# Reshaping a nanobody against a 4Fe-4S ferredoxin-type protein

The surface this nanobody covers is a patchwork of loops, a short stretch of helix and some neighbouring strand, rich in small and nonpolar residues with a few charges nearby. It belongs to a 4Fe-4S ferredoxin-type domain-containing protein from the Parcubacteria group. All structures and binding outcomes here are computed, and none comes from an experiment.

Target: MAKYKILHFRDRCIGCGSCVAVCEKYWEMKEDGLSHLKGSKLQKGADETTYELELDDPECNIYAQDVCPVQIIKVKNNN

Starting nanobody: QVQLVESGGGLVQAGGSLRLSCAASGSISNILRMGWYRQAPGKQRELVAAINFLGFAPYADSVKGRFTISRDNAKNTVYLQMNSLKPGDTAVYYCNLIQESGGLVYEYWGQGTQVTVSS

The two are predicted to dock like this:
């Protein structure tokens, strides 16, 4: 089981690209103008859809979490 | 406070071209994204094109290949080159700006400029 889960609440993204600037390994801009977490899987929740990626090391995703001006990138410890 | 001043709208024959400009002034900080939206009578406002600080530029499918967005960072100005105009492009075009200041995100809109494409 991976130690971390990276969450992206893409419906609230404003397309600024700050996450890509600090974490190109995991983040890219898509043609709809919003960012995308590479390798993530869509998860439909009761209230909000998320994109999720499991990793043993969050790497630059901790910086992506910090720079998002609308705070829609979250790094969660699974334990 | 940020002010957005649009220019370049008008009446043009189908197949013609227009170039819209939008200059931002006032309390400019960290501009994250600028863009153009349009609204025709009886329709919802739709994104036409936008460009973020990294230079990524999404376009509406209906304008791809005909419209080009660009920016001049020194002048805090965004441009929309509109070629091969069609009557369906008739709308009020609004400039939009999103910036960060003091850790908060602010969104601003221009007053709009009319584009009318005649047959």
């Amino acid at each position: 089981m991976a130690k971390y889960k990276i969450l992206h609440f893409r419906d609230r993204c404003i397309g600024c690209g700050s996450c890509v600037a600090v974490c190109e390994k995991y983040w890219e801009m898509k043609e709809d103008g919003l960012s995308h977490l590479k390798g993530s899987k869509l998860q439909k929740g009761a209230d909000e859809t998320t994109y999720e990626l499991e990793l043993d090391d969050p790497e630059c995703n901790i910086y992506a979490q910090d720079v998002c001006p609308v705070q829609i990138i979250k790094v969660k410890n699974n334990n | 406070q940020v002010q957005l001043v649009e220019s370049g709208g008008g009446l043009v024959q189908a197949g013609g071209s227009l170039r819209l400009s939008c200059a931002a002034s006032g309390s400019i900080s960290n501009i994250l994204r600028m863009g153009w939206y349009r609204q025709a009578p009886g329709k919802q406002r739709e994104l036409v094109a936008a460009i973020n600080f990294l230079g990524f530029a999404p376009y509406a499918d209906s304008v791809k290949g005909r419209f080009t967005i660009s920016r001049d960072n020194a002048k805090n100005t965004v441009y929309l080159q509109m070629n091969s105009l069609k009557p369906g492009d008739t709308a009020v075009y609004y400039c939009n700006l999103i910036q960060e200041s003091g850790g908060l995100v602010y969104e601003y809109w221009g007053q709009g400029t009319q584009v009318t494409v005649s047959s």

Numbering runs sequentially along each chain, without an antibody scheme. Every substitution is in the nanobody, whose binding loops are CDR1, CDR2 and CDR3. Each mutant is made from, and compared with, the working design: the best one so far.

## Phe53→Trp, Phe56→Ile, Ile98→Leu and Val105→Gln

Problem: Characterise the binding outcome of these four substitutions.

Solution: Predicted binding is severely impaired, with no reliable pose. In CDR2, Phe53 originally lies against the target's Cys16, Gly17 and Ser18, and Phe56 against its Met29. In CDR3, Ile98 meets target Ile14, and Val105 meets Pro69 and Val70. Four nonpolar side chains change together, so none can be singled out.

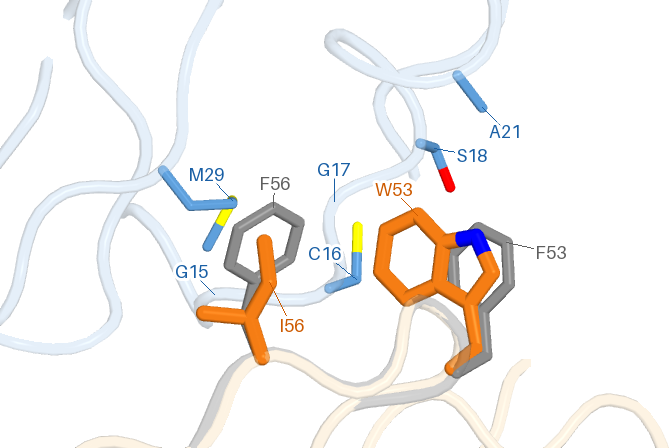
Phe53→Trp and Phe56→Ile laid onto the earlier pose near target Cys16 and Met29, with old side chains gray, new ones orange and target residues blue. In every panel, a dashed line is a polar contact in that particular model; the description keeps to bonds found in a majority of the models.

## Phe53→Leu

Problem: How does this substitution affect the bound state?

Solution: The modelled bound state is stabilised. Leucine keeps the contact with target Cys16 but gives up Gly17 and Ser18, while the neighbouring nanobody Leu54 gains target Met29. A smaller side chain may let CDR2 settle more comfortably. This mutant becomes the working design.

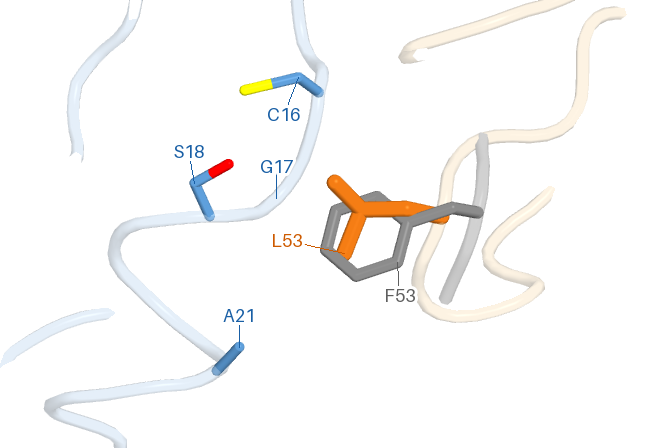
Phe53→Leu beside target Cys16, Gly17 and Ser18.

## Leu32→Phe, Leu53→Asp, Leu54→Asp and Glu100→Gln

Problem: Is binding to the target preserved in this mutant?

Solution: No, predicted binding falls sharply, and the nanobody cannot be placed with confidence. Leu32 in CDR1 normally touches target Cys16 and Pro69, while Glu100 has no steady partner. Leu53 covers target Cys16, and Leu54 covers Gly17, Val20, Ala21 and Met29. Putting two carboxylates on that nonpolar surface is plausibly costly, though the aspartates are not tested alone.

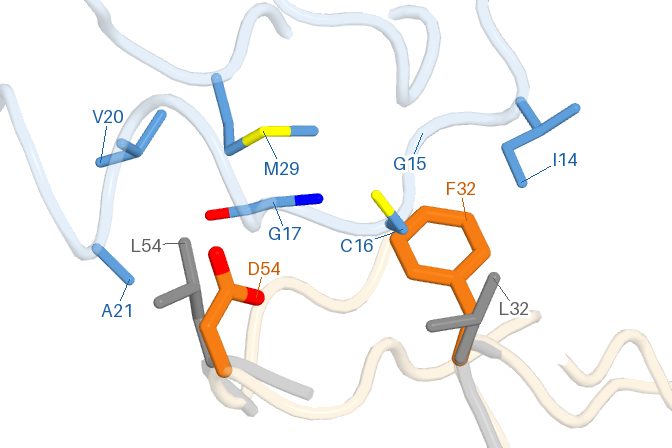
Leu54→Asp and Leu32→Phe laid onto the earlier pose near target Cys16, Val20 and Met29.

## Leu53→Gln, Leu54→Ala, Ile98→Tyr and Val105→Leu

Problem: What is the binding outcome of this combination?

Solution: Binding is predicted to be much weaker, without a dependable pose. Glutamine brings a polar group to target Cys16, and alanine removes most of the side chain covering target Val20 and Met29. The CDR3 residues facing target Ile14, Pro69 and Val70 also grow. Any of these could contribute.

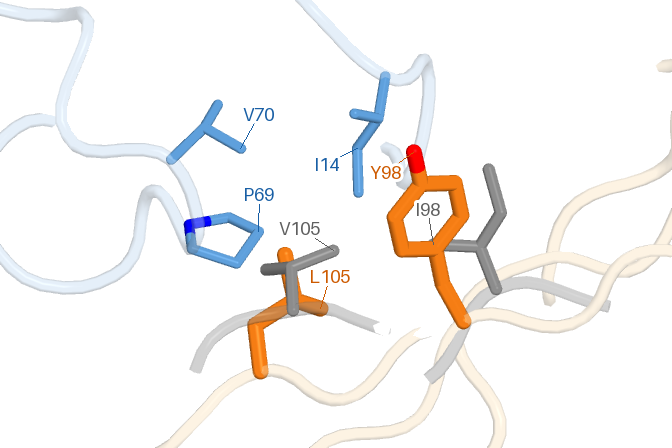
Val105→Leu and Ile98→Tyr near target Ile14, Pro69 and Val70.

## Leu54→Ile

Problem: How would you characterise this substitution's impact on the bound state?

Solution: The bound state is predicted to be more stable. Isoleucine retains target Gly17, Val20 and Ala21 but lets go of Met29. It branches closer to the backbone than leucine, which may suit the helix surface or steady CDR2. The substitution is carried forward.

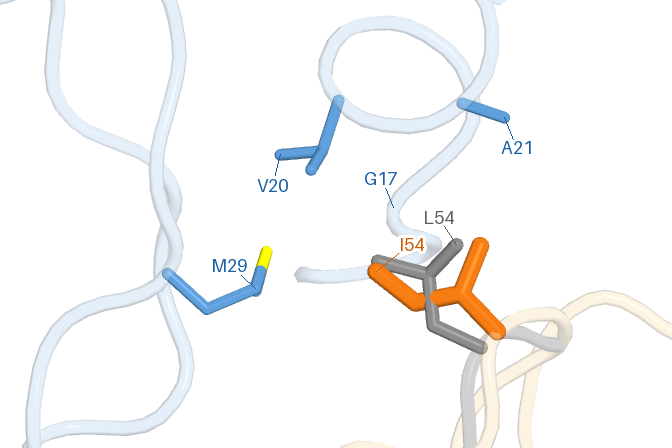
Leu54→Ile among target Gly17, Val20, Ala21 and Met29.

## Ile98→Tyr

Problem: Does this mutant preserve binding?

Solution: Yes, predicted binding is essentially preserved. Ile98 only grazes target Ile14 in the working design, whereas the tyrosine ring rests against it. There appears to be room for an aromatic here, but the fuller contact brings no clear benefit. Ile98 stays for now.

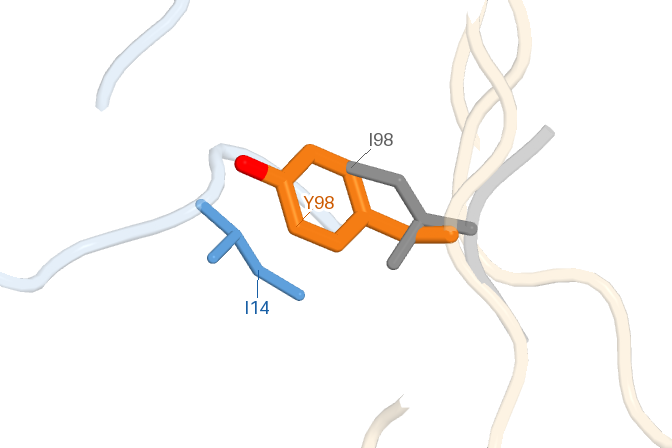
Ile98→Tyr next to target Ile14.

## Phe56→Leu

Problem: Characterise the binding outcome of this substitution.

Solution: Predicted binding is greatly impaired, and no convincing pose emerges. Phe56 lies against target Met29 and Lys30, whose long side chains make good partners for a flat ring. Leucine is hydrophobic too, so the loss suggests that the ring's size or shape matters.

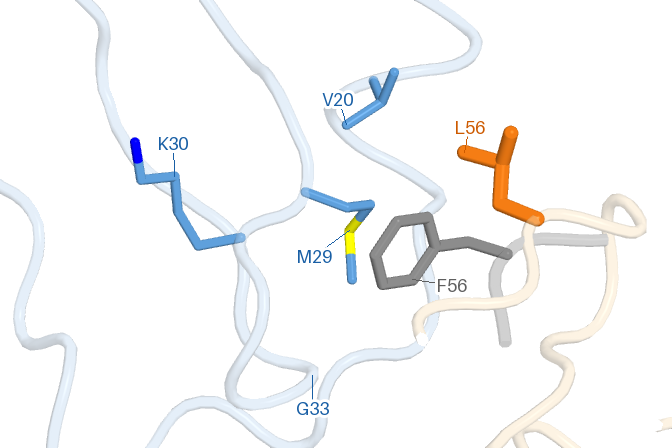
Phe56→Leu near target Met29 and Lys30.

## Pro58→Ala

Problem: What does this substitution do to the bound state?

Solution: The modelled bound state is about as stable as before. Proline, in CDR2, sits against target Gly33, while alanine just brushes Glu31, Asp32 and Gly33. The proline ring seems dispensable, but removing it offers no gain, so Pro58 remains.

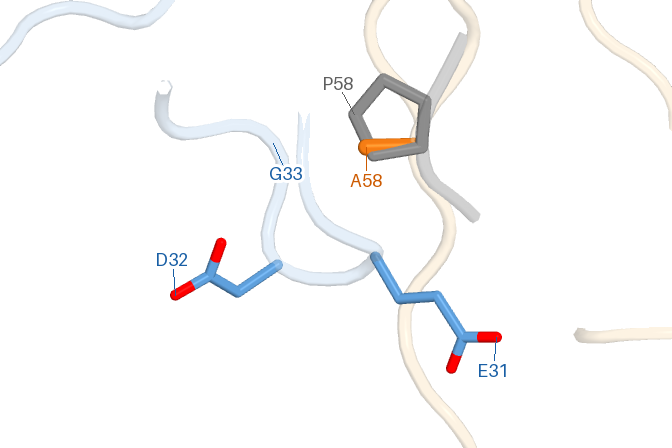
Pro58→Ala alongside target Glu31, Asp32 and Gly33.

## Asn52→Lys, Leu53→Ile, Phe56→Asp and Val105→Ile

Problem: Is binding preserved with these four substitutions?

Solution: No, it is predicted to drop steeply, leaving no trustworthy pose. Asn52 in CDR2 normally hydrogen-bonds to the backbone of target Gly15, and Leu53 makes a backbone-to-backbone hydrogen bond with target Cys16. Lysine may be too long to replace the asparagine, and Val105 grows beside target Pro69 and Val70. Losing the Phe56 ring could be enough by itself, given the Leu56 mutant.

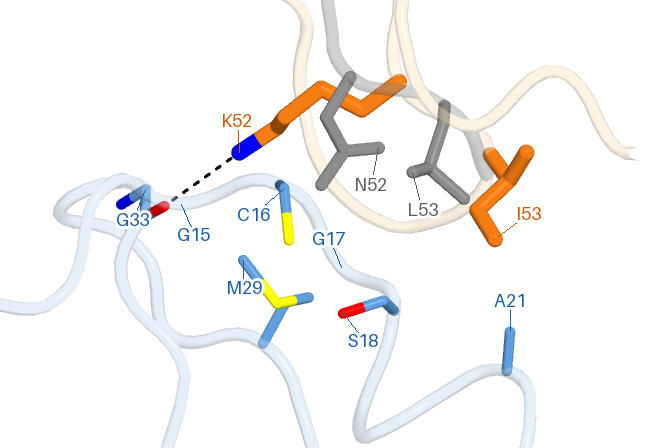
Asn52→Lys and Leu53→Ile near target Gly15, Cys16 and Gly17.

## Leu32→Ile

Problem: What binding outcome follows from this substitution?

Solution: Predicted binding is far poorer. Isoleucine keeps leucine's contacts with target Cys16 and Pro69 and even adds Ile14, so the contacts do not explain the loss. Its earlier branching may fit CDR1 badly. Leu32 is retained.

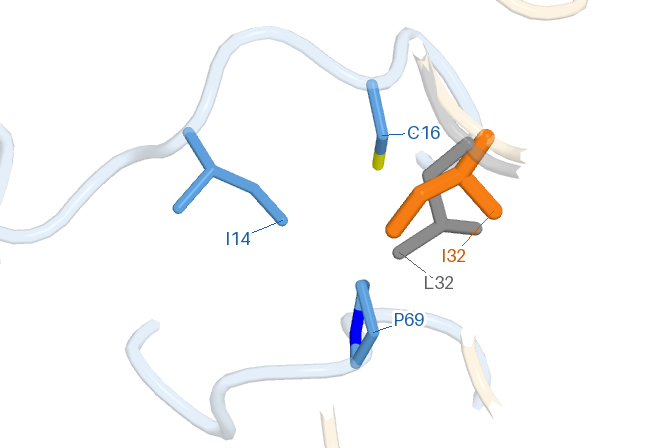
Leu32→Ile among target Ile14, Cys16 and Pro69.

## Leu32→Glu

Problem: How does the bound state respond to this substitution?

Solution: The modelled bound state is strongly destabilised. Glutamate also adds target Ile14 to Cys16 and Pro69. Elsewhere, nanobody Asn52 gains a hydrogen bond to the backbone of target Cys16, and nanobody Glu100 settles against target Pro69. A charge among nonpolar neighbours may outweigh these gains, but since isoleucine also fares badly, the site probably depends on leucine's particular shape.

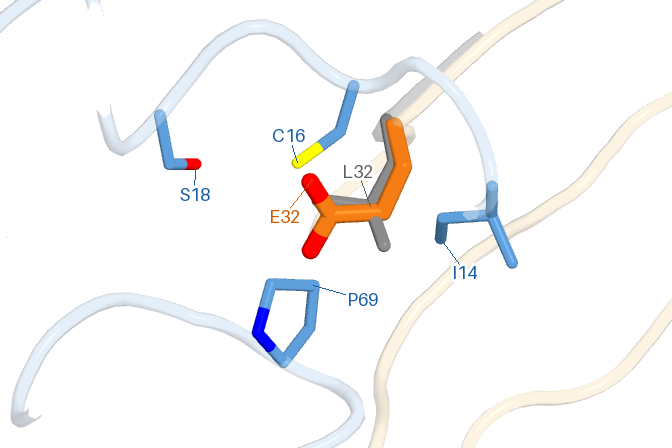
Leu32→Glu near target Ile14, Cys16, Ser18 and Pro69.

## Ile28→Val, Leu53→Phe, Ile54→Leu and Phe56→Tyr

Problem: Does binding survive this combination?

Solution: No, it is predicted to be greatly reduced, and the pose becomes uncertain. Phe53 and Leu54 reverse both earlier gains along the target's Cys16–Ala21 stretch, yet the starting nanobody has a defined interface with that pair. Suspicion therefore also falls on the new hydroxyl near target Met29 and Lys30, or on shortening Ile28, a CDR1 residue with no steady target contact.

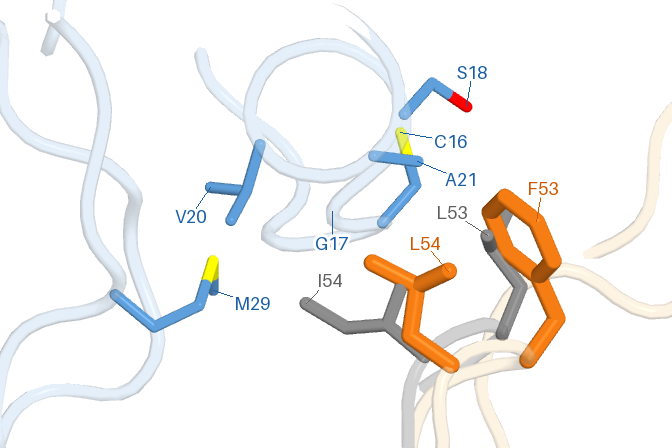
Ile54→Leu and Leu53→Phe near target Cys16, Gly17, Val20 and Ala21.

## Ala57→Ile, Ile98→Tyr, Glu100→Leu and Leu104→Glu

Problem: Characterise the binding outcome of this mutant.

Solution: Predicted binding improves. Tyr98 rests on target Ile14, and Leu100 only skims target Pro69, as glutamate does. Positions 57 in CDR2 and 104 in CDR3 have no steady target contact before or after. Nanobody Asn52 gains a hydrogen bond to the backbone of target Cys16, while framework Asp61 comes near the like-charged target Glu31.

Tyr98 alone makes little difference, so the benefit probably involves the other substitutions or their combination, though the contacts don't settle how. All four enter the working design.

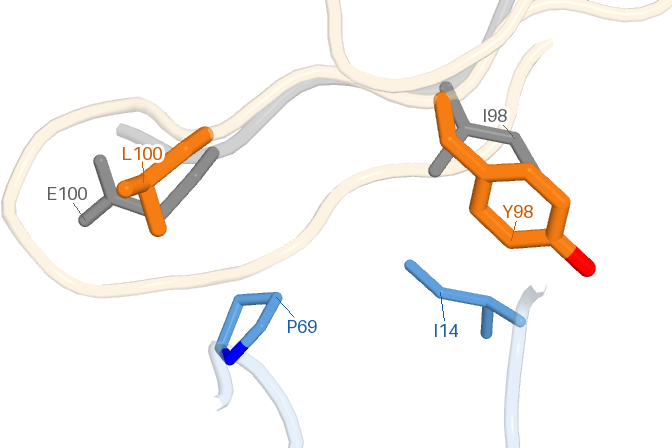
Ile98→Tyr and Glu100→Leu beside target Ile14 and Pro69.

## Asn52→Tyr

Problem: What impact does this substitution have on the bound state?

Solution: The bound state is predicted to be heavily destabilised, with no credible pose. Asn52 nestles against target Cys16 and hydrogen-bonds to the backbone of both Gly15 and Cys16. A bulky tyrosine probably cannot reproduce that close, directional fit.

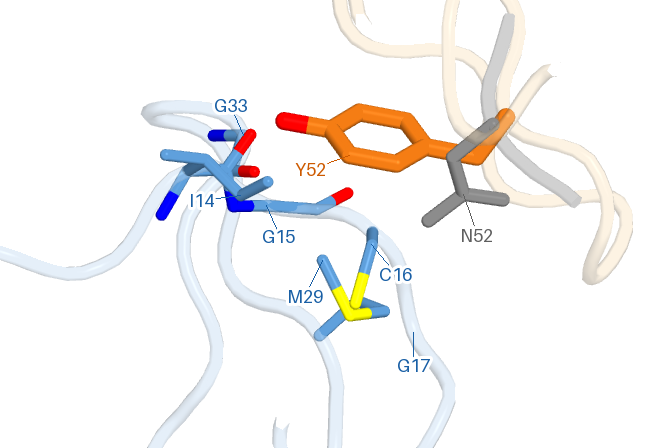
Asn52→Tyr laid onto the earlier pose near target Gly15 and Cys16.

## Asn52→Gly, Leu53→Glu, Pro58→Ser and Tyr59→Gln

Problem: Is binding to the target maintained in this mutant?

Solution: No, predicted binding is far weaker, and no pose is well supported. Glycine removes the amide that bonds to the target backbone, and glutamate brings a charge to target Cys16. Either is a plausible cause. Their effects cannot be separated from those of replacing Pro58, which meets target Gly33, and Tyr59, which grazes target Glu31.

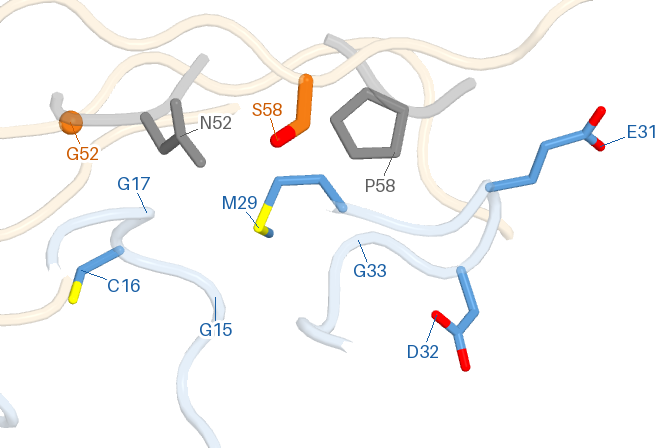
Asn52→Gly and Pro58→Ser near target Gly15, Cys16 and Gly33.

## Asn52→Thr, Ile54→Val, Tyr59→Gly and Tyr98→Asp

Problem: How does binding fare with these substitutions?

Solution: Predicted binding is badly impaired, again without a reliable pose. Threonine may be too short for Asn52's hydrogen bonds, and valine offers less surface to target Gly17 and Val20. Glycine could loosen CDR2, while aspartate puts a charge by target Ile14. The blame cannot be divided, but every mutant that replaces Asn52 has fared poorly.

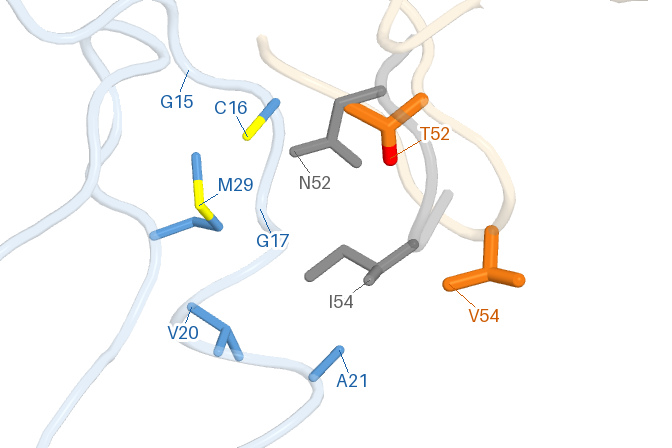
Ile54→Val and Asn52→Thr laid onto the earlier pose near target Gly15, Cys16 and Val20.

## Leu100→Val

Problem: How would you characterise this substitution's effect on the bound state?

Solution: The modelled bound state is essentially unaltered in stability. Valine loses leucine's faint contact with target Pro69, and nanobody Asn52 loses its hydrogen bond to target Cys16. Neither appears essential, and the working design keeps Leu100.

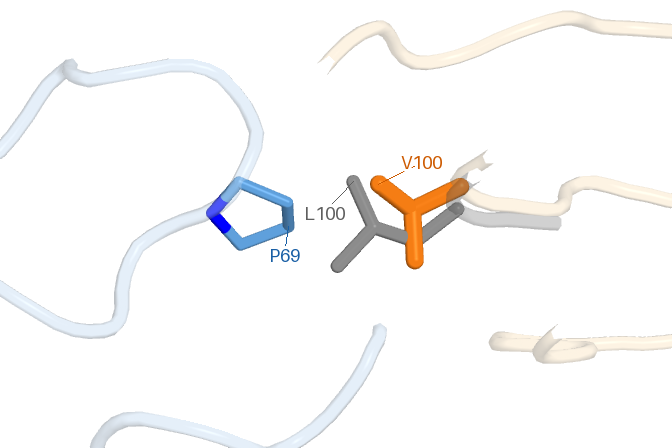
Leu100→Val near target Pro69.

## What this target wants from a binder

The best design carries Phe53→Leu, Leu54→Ile, Ala57→Ile, Ile98→Tyr, Glu100→Leu and Leu104→Glu. It is predicted to bind far better than the starting nanobody, with a confidently modelled interface.

Final nanobody: QVQLVESGGGLVQAGGSLRLSCAASGSISNILRMGWYRQAPGKQRELVAAINLIGFIPYADSVKGRFTISRDNAKNTVYLQMNSLKPGDTAVYYCNLYQLSGGEVYEYWGQGTQVTVSS

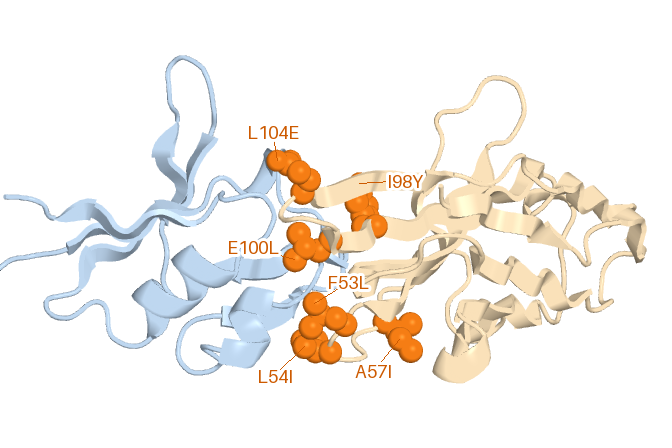
The final complex, with the target pale blue, the nanobody pale orange and side chains that differ from the start as orange spheres.

The predictions favor a binder that combines hydrogen bonds to the target's Ile14–Cys16 backbone with closely fitted nonpolar side chains. Nanobody Arg33 and Asn52 supply those bonds, together with the backbone of Leu53. Around them, the preferred residues are leucine at 32 against target Cys16 and Pro69, leucine at 53 against Cys16, isoleucine at 54 against Gly17 and Val20, and phenylalanine at 56 against Met29 and Lys30.

Nanobody Val105 covers target Pro69 and Val70, and framework Lys64 forms a salt bridge with target Glu31, though neither these residues nor Arg33 is tested alone. There is more freedom elsewhere in the nanobody: position 58 accepts proline or alanine, 98 isoleucine or tyrosine, and 100 leucine or valine.

The predictions argue against bulk at 52, losing the ring at 56, and replacing Leu32, even with its isomer. Charges on the nonpolar contacts also look risky, although most of that evidence comes from combined substitutions. Above all, avoid choosing a side chain simply because it touches more of the target: here, the modelled fit matters more than the reach.